# Reading mutations in a minibinder against ribosomal protein uL11

The surface this binder covers on uL11, a protein of the large ribosomal subunit, spans several beta strands and the helices and loops beside them. It mixes hydrophobic side chains with charged ones, many of them lysines and arginines.

Target sequence: MPPKFDPNEIKVVYLRCTGGEVGATSALAPKIGPLGLSPKKAGDDIAKATGDWKGLRITVKLTIQNRQAQIEVVPSASALIIKAFKEPPRDGKKQKNIKHSGNITFDEIIKVARQMRHQSLARELSGTIKEILGTAQSVGCNVDGRHPHDIIDDINSGAVECPAS

Starting minibinder, 68 residues: DAERAFRLMLRAAELAPDGIVFIAVKRPDRGGRRLVVAAVYVFDAYDNERRLSFREFIRYVEELERNQ

The two are predicted to dock like this:
Amino acid sequence: MPPKFDPNEIKVVYLRCTGGEVGATSALAPKIGPLGLSPKKAGDDIAKATGDWKGLRITVKLTIQNRQAQIEVVPSASALIIKAFKEPPRDGKKQKNIKHSGNITFDEIIKVARQMRHQSLARELSGTIKEILGTAQSVGCNVDGRHPHDIIDDINSGAVECPAS
Amino acid sequence: DAERAFRLMLRAAELAPDGIVFIAVKRPDRGGRRLVVAAVYVFDAYDNERRLSFREFIRYVEELERNQ
């Protein structure tokens, strides 16, 4: 009845969590305890690894072997954009401010696009940049004080030049 | 192909956060070969465990995508 409870076997789990916060130990135990991890240590390690993402909903990848876990943050484009303009999460607020709550530079868009290259299906960085601009539009973030769709149009027309890589 | 399985697991976690997908992987040799998927397990919102073949896991994720 492999592979359950074999500590030498590599196990991979993806979990959604809030950055910098430990889910209560009881919330983690049913999910990771049977895989051979200490829920308290794993929760502490997740909180430490996600400190740069405090307050954001993110996905972490746990690679588990020999009662040890390697923790990797798997950021989404929206999380990277929100982190870039450092907008705090809005507890209990309506979404009025999301549409115009942030502004970042086009250079930051390019930086995010490079970080997301592995997950993009685009063959060129310019395609990835347009994907990131679409995400910025969805989260209500302007780019260089302009609406992201205007910048996408300029890229398509050739008025804005994107780096090749 | 463990790389494809990892992408599918990420996709499943985003689409169905109430469930958990867990895989077991192994190295077929020590010579730097990529990891391969040994088994895929899905835990639903009621903690019911299902063991899936990789082909069944692909269909599971495709079904999640259609239900969006």

Every structure and binding effect here is computed, not measured. Each round makes one or two mutations in the incumbent, the best design so far, and ranks the variant against it.

## Round 1: V25I

Binder Val25 lies in the first strand, and its contacts are unknown because the starting design has no reliable pose. What's the likely effect of V25I?

Result: Likely no real change. The extra methyl group leaves the pose unsettled, and the start remains the incumbent.

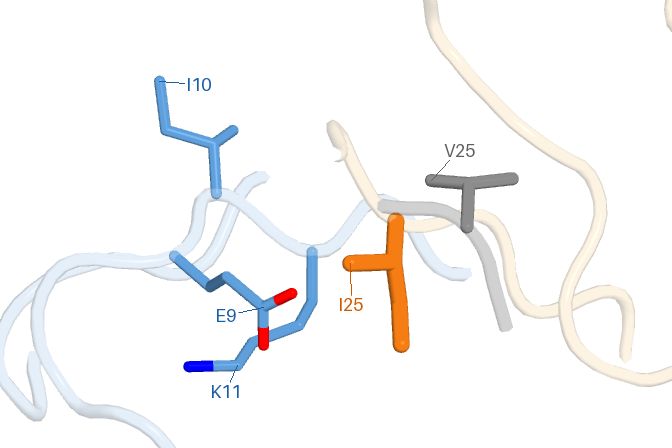
V25I, with the old binder overlaid on the new pose, shows the old side chain in gray, the new in orange, and target Glu9, Ile10 and Lys11 in blue. Only one of the repeated predictions is pictured each time, with dashes for its possible hydrogen bonds; some don't hold up in repeat predictions, and the text doesn't count them.

## Round 2: L10I and F22E

Binder Leu10, in the first helix, and Phe22, in the first strand, have no assignable partners. Might the L10I, F22E variant be expected to bind more poorly?

Result: Yes, poorer binding is expected. The pose stays uncertain, so contacts cannot explain the loss.

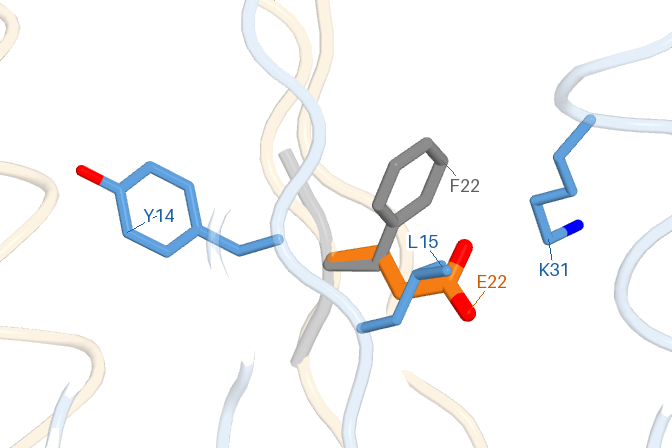
F22E near target Tyr14, Leu15 and Lys31, with the old binder overlaid on the new pose.

## Round 3: A24G

Binder Ala24, in the first strand, also lacks dependable contacts. Hypothetically, would A24G make binding worse or better?

Result: Neither, by prediction, so alanine stays. Gly24 makes a backbone hydrogen bond with target Val12, an interaction that needs no side chain, but no advantage follows.

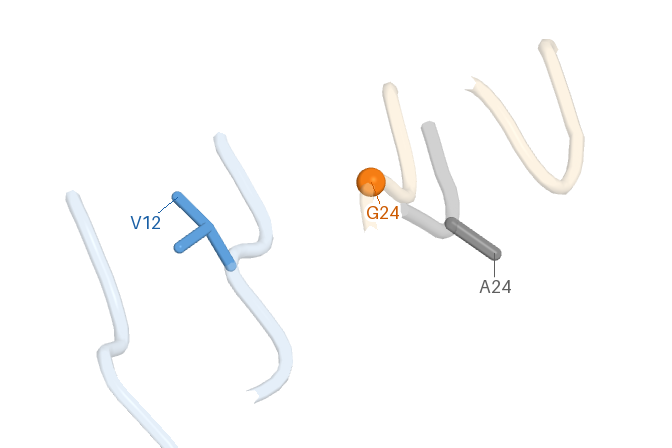
A24G beside target Val12, with the old binder overlaid on the new pose.

## Round 4: F22E

Binder Phe22, its partners still unknown, now changes alone. What's the likely effect of F22E?

Result: Likely a loss in binding, so this mutation could account for round 2. There is no trustworthy pose, but a charge may be a poor substitute for a hydrophobic ring on this strand.

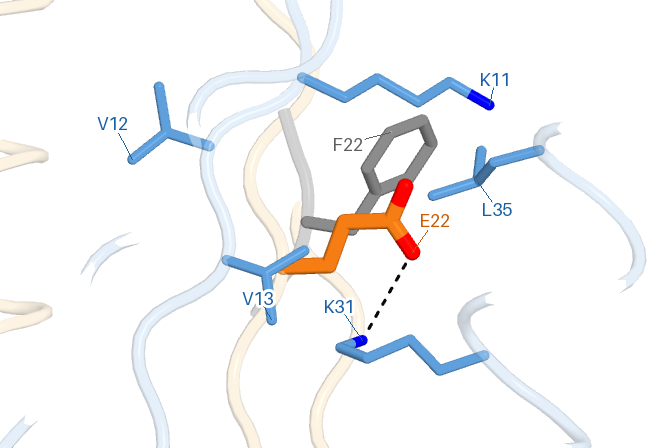
F22E with target Lys11, Val12, Val13, Lys31 and Leu35.

## Round 5: M9L

Binder Met9 sits in the first helix, with no established contacts. Might the M9L variant be expected to bind more poorly?

Result: No; it should bind far better, and it becomes the incumbent. The complex now has a credible pose, with Leu9 against target Tyr14. Leucine is less flexible than methionine and favors helices, so it may present a firmer surface to the ring.

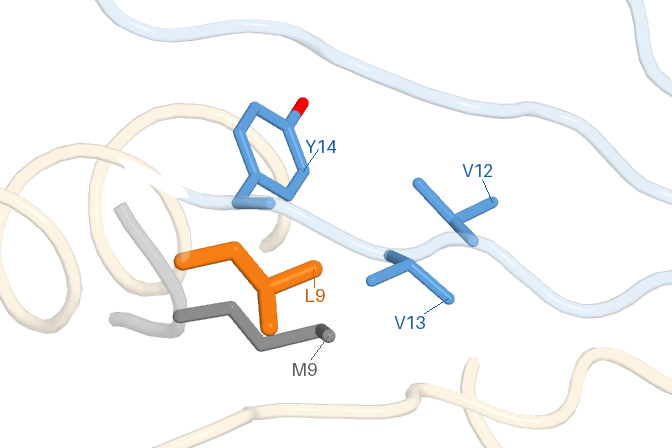
M9L with target Val12, Val13 and Tyr14.

## Round 6: V25F

In the incumbent, binder Val25 rests against target Phe5 and Glu9. Hypothetically, would V25F make binding worse or better?

Result: Worse, as modelled. Phe25 keeps both partners and adds target Lys11, while binder Leu35 reaches target Ile10. However, binder Leu10 and Phe43 lose target Thr59 and Phe5, respectively. The bulky ring probably shifts how the whole binder sits.

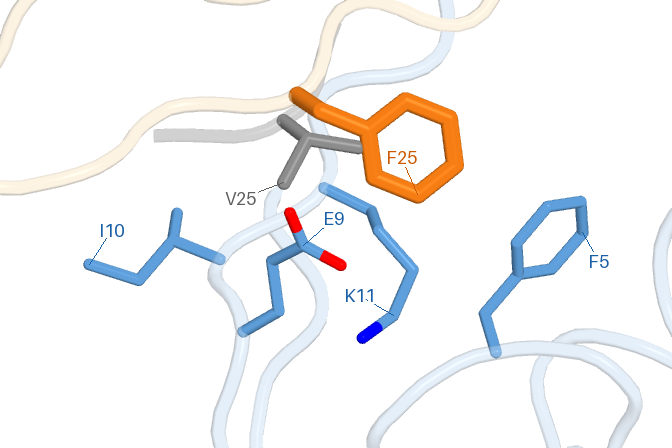
V25F with target Phe5, Glu9, Ile10 and Lys11.

## Round 7: F22V and V25Y

Binder Phe22 only grazes target Val12, Val13 and Tyr14, while Val25 contacts target Phe5 and Glu9. What's the likely effect of F22V with V25Y?

Result: Likely a large loss in binding, with no dependable pose left. Crowding by a ring at position 25 would fit round 6, but removing the ring at 22 may also matter.

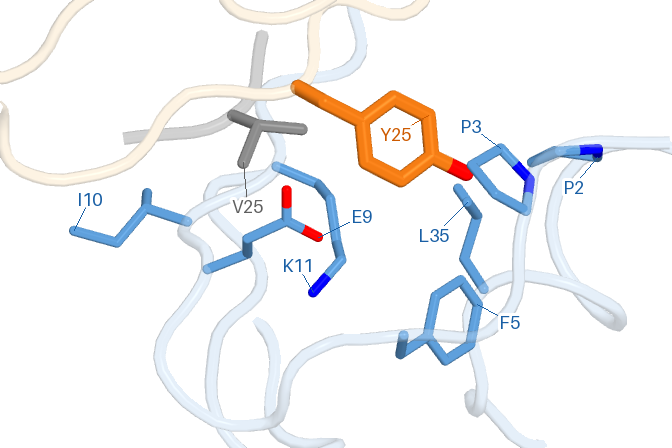
V25Y among target residues including Phe5, Glu9, Ile10 and Lys11.

## Round 8: G19M

Binder Gly19, in the loop before the first strand, brushes target Ala27. Might the G19M variant be expected to bind more poorly?

Result: Yes, poorer binding is expected. Met19 finds no lasting partner, and binder Phe43 loses target Phe5. The loop may rely on backbone angles that glycine adopts most easily.

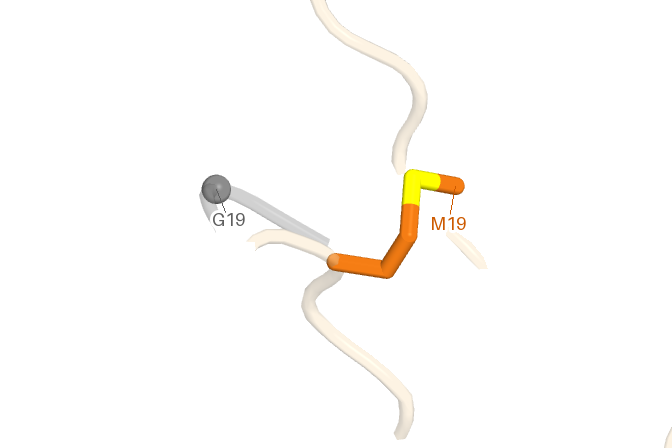
G19M, with the old binder overlaid on the new pose and no target residue near enough to draw.

## Round 9: F6Y

Binder Phe6, in the first helix, lies against target Tyr14. Hypothetically, would F6Y make binding worse or better?

Result: Better, by prediction, and F6Y joins M9L in the incumbent. Tyr6 keeps target Tyr14 and adds Lys61. Elsewhere, binder Arg7 meets target Leu121, Glu14 gains a backbone hydrogen bond to target Arg16, and Phe22 pairs its backbone with that of target Tyr14. The hydroxyl may suit the polar surroundings of the lysine, helping both helix and strand to settle.

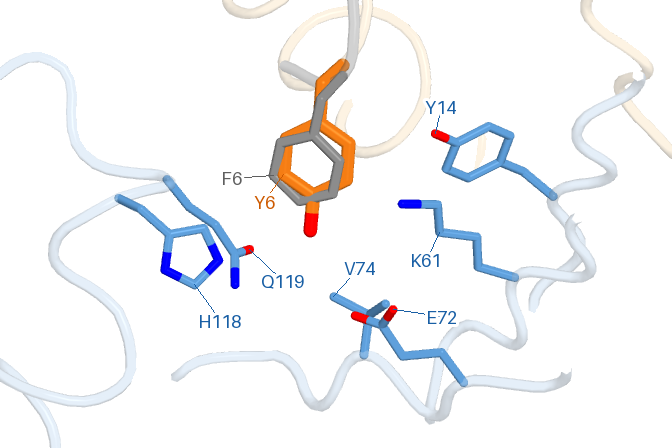
F6Y among target residues including Tyr14, Lys61, Val74 and Gln119.

## Round 10: V21T and F43Y

Binder Val21, in the first strand, touches target Ala27, and Phe43, in the second, touches target Lys31. What's the likely effect of V21T with F43Y?

Result: Likely a large loss in binding. Thr21 moves to target Lys31, while Tyr43 keeps that lysine and hydrogen-bonds to target Lys4. Binder Glu14 loses its backbone bond to target Arg16, and Asp47 leaves target Pro30. The new hydroxyls may pull the binder out of position, though neither can be blamed alone.

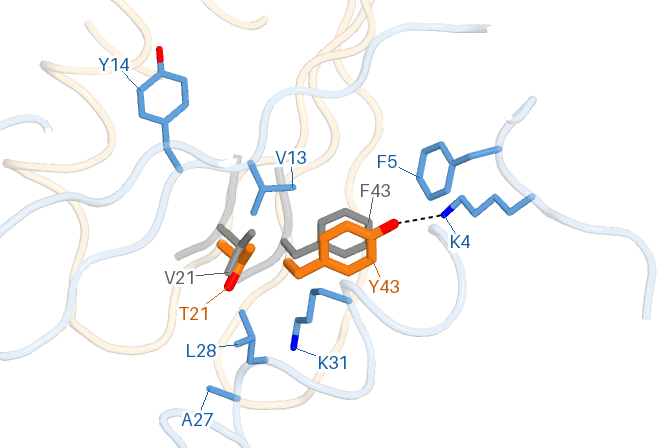
V21T and F43Y among target residues including Lys4, Ala27 and Lys31.

## Round 11: L10A and F43Y

Binder Leu10 contacts target Tyr14, Val74 and Gln119 from the first helix, and Phe43 leans on target Lys31. Might the L10A, F43Y variant be expected to bind more poorly?

Result: No; it should bind better, and both mutations enter the incumbent. Ala10 only skims target Tyr14 and Val74, and Tyr43 retains target Lys31. Binder Tyr6 moves from target Tyr14 to Val12, Lys26 leaves that valine, and Glu14 loses its backbone bond to target Arg16. A smaller residue 10 may let the helix reseat, but the contacts do not clearly explain the gain, and credit belongs to the pair.

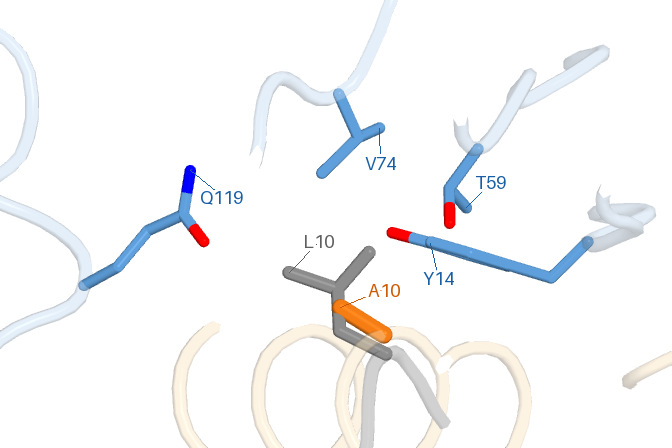
L10A with target Tyr14, Thr59, Val74 and Gln119.

## Round 12: Y43P

Binder Tyr43 reaches target Lys31 from the second strand. Hypothetically, would Y43P make binding worse or better?

Result: Far worse, as computed, and the binder can no longer be placed reliably. Proline removes the aromatic ring and the backbone amide hydrogen, so it probably damages both the contact and the strand.

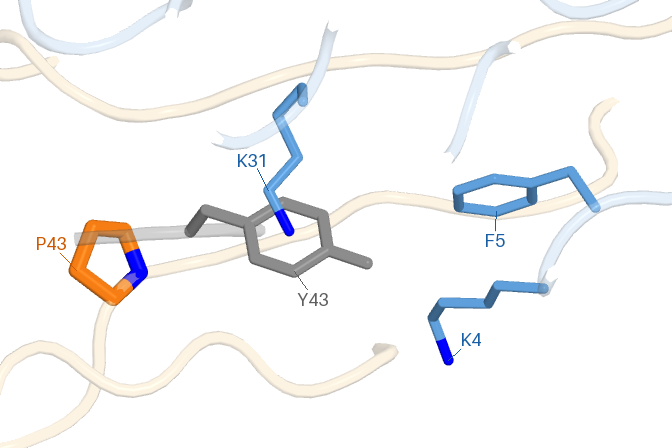
Y43P near target Lys4, Phe5 and Lys31, with the variant overlaid on the earlier pose.

## Round 13: A24G and K26L

In the binder's first strand, Ala24 pairs backbones with target Val12, while Lys26 both pairs with and lies against target Ile10. What's the likely effect of A24G with K26L?

Result: Likely a large loss in binding. The backbone bonds survive, and Leu26 adds contact with target Val12. Binder Tyr6 shifts from target Val12 to Tyr14, and Val21 from target Ala27 to Lys31. Target Arg57 trades its salt bridge with binder Asp18 for a backbone bond with Pro17. Glycine may loosen the strand, a cost the poorly placed design in round 3 might have hidden, but neither mutation is isolated here.

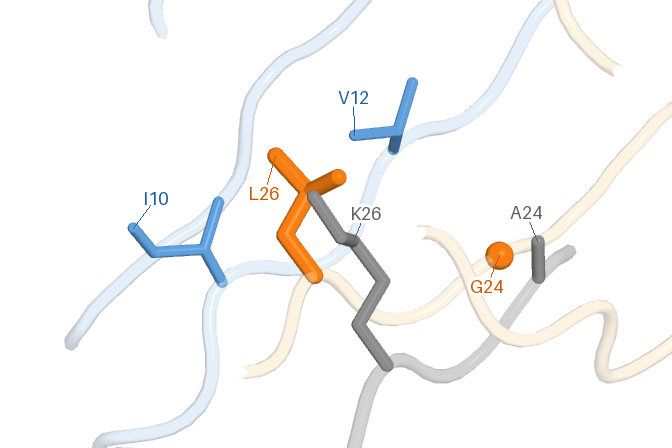
K26L and A24G with target Ile10 and Val12.

## Round 14: I20Y and K26L

Binder Ile20, in a loop, lightly touches target Tyr14 and Leu15, and Lys26 pairs with target Ile10. Might the I20Y, K26L variant be expected to bind more poorly?

Result: No; binding should be similar, and the incumbent stands. Tyr20 remains peripheral. Leu26 keeps target Ile10 and adds Val12, and binder Leu35 also meets that isoleucine. Since K26L is tolerated here, glycine becomes the likelier cause in round 13.

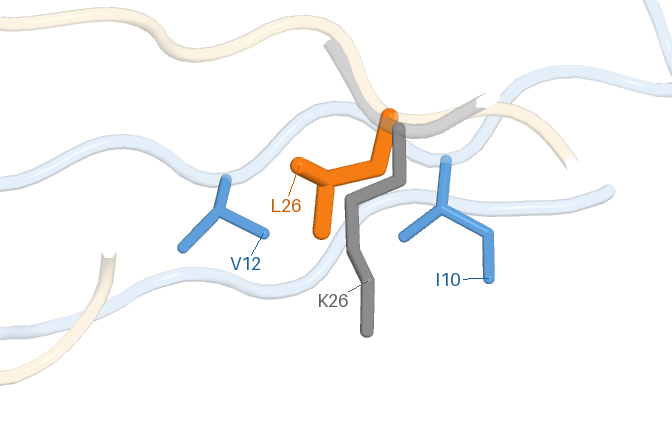
K26L with target Ile10 and Val12.

## Round 15: Y6F

Binder Tyr6 now sits against target Val12 and Lys61. Hypothetically, would Y6F make binding worse or better?

Result: Far worse, by prediction. Phe6 gives up both partners and returns to target Tyr14. As in round 9, the hydroxyl is the only difference, and it probably helps hold the ring toward target Lys61.

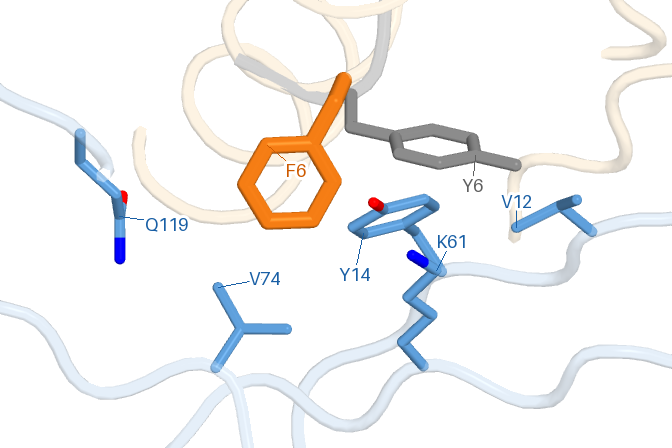
Y6F with target Val12, Tyr14, Lys61, Val74 and Gln119.

## Round 16: E14Y and I23K

Binder Glu14, in the first helix, makes a salt bridge with target Arg16 and a hydrogen bond to Thr59. Binder Ile23, in the first strand, nestles among target Phe5, Lys11, Val13, Lys31 and Leu35. What's the likely effect of E14Y with I23K?

Result: Likely a large loss in binding, and no convincing pose remains. One mutation removes a charge pair, and the other puts a positive charge into a hydrophobic pocket flanked by lysines. Either could be responsible.

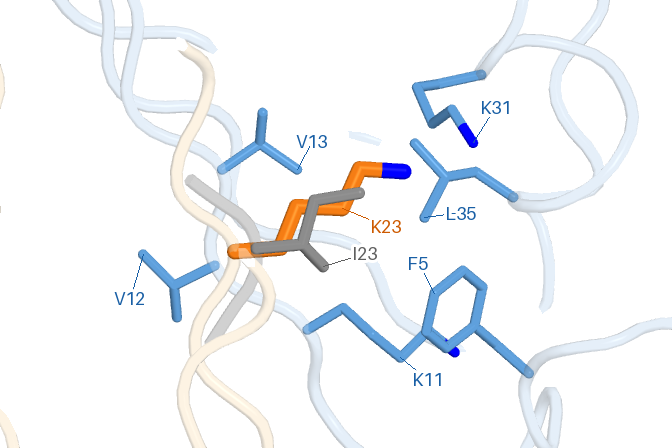
I23K near target Phe5, Lys11, Val13, Lys31 and Leu35, with the variant overlaid on the earlier pose.

## Round 17: V21T and K26L

Binder Val21 contacts target Ala27, and Lys26 pairs with target Ile10. Might the V21T, K26L variant be expected to bind more poorly?

Result: No; binding should be similar, so the incumbent stays. Thr21 moves to target Lys31, Leu26 adds target Val12, and binder Leu35 meets target Ile10. Binder Ile23 loses target Phe5 and Leu35, perhaps cancelling those gains. Thr21 and Tyr43 coexist here without the penalty of round 10, which suggests their effect depends on the surrounding sequence.

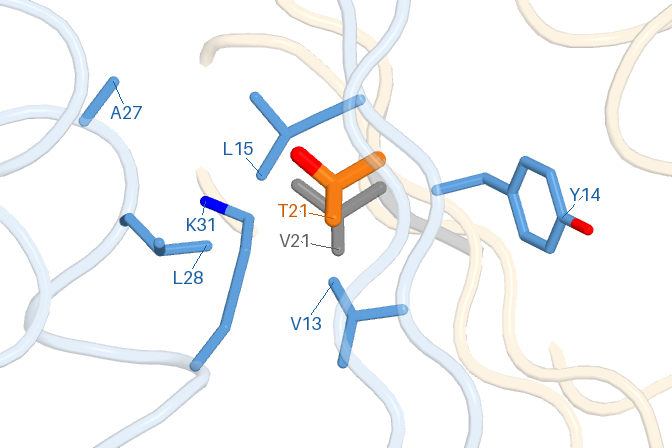
V21T among target residues including Ala27, Leu28 and Lys31.

## The overall best design

The round 11 variant, carrying F6Y, M9L, L10A and F43Y, is predicted to bind far better than the start and has a confidently modelled interface.

Final sequence: DAERAYRLLARAAELAPDGIVFIAVKRPDRGGRRLVVAAVYVYDAYDNERRLSFREFIRYVEELERNQ

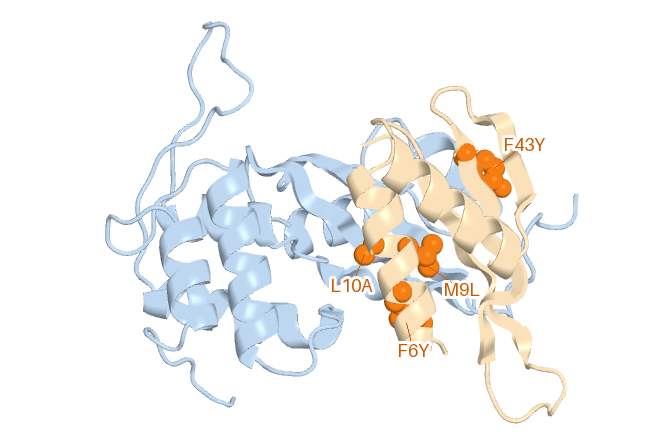
The final complex, with the target pale blue, the binder pale orange and side chains that differ from the start as orange spheres.

## What this target wants from a binder

The predictions favor a binder strand that extends the target's sheet, with binder Phe22, Ala24 and Lys26 pairing backbones with target Tyr14, Val12 and Ile10. Between them, hydrophobic Ile23 fills the pocket around target Val13 and Leu35, and compact Val25 meets target Phe5 and Glu9.

On the binder's helix, the clearest preferences are leucine at 9, against target Tyr14, and tyrosine at 6, against target Val12 and Lys61. A small Ala10 and an aromatic Tyr43, the latter on target Lys31, are favored as a pair.

Complementary charges surround this core: binder Glu14, Asp18, Asp47 and Glu49 meet target Arg16, Arg57, Lys31 and Lys4, respectively, and binder Arg27 meets target Glu9. None of these salt bridges is tested alone.

In the binder, the predictions disfavor rings at 25, glutamate at 22, methionine at 19, proline at 43 and losing the hydroxyl at 6. Glycine at 24, lysine at 23 and tyrosine at 14 are suspect on paired evidence only. Added contacts do not guarantee a predicted gain, so judge each mutation by how the whole binder sits afterward.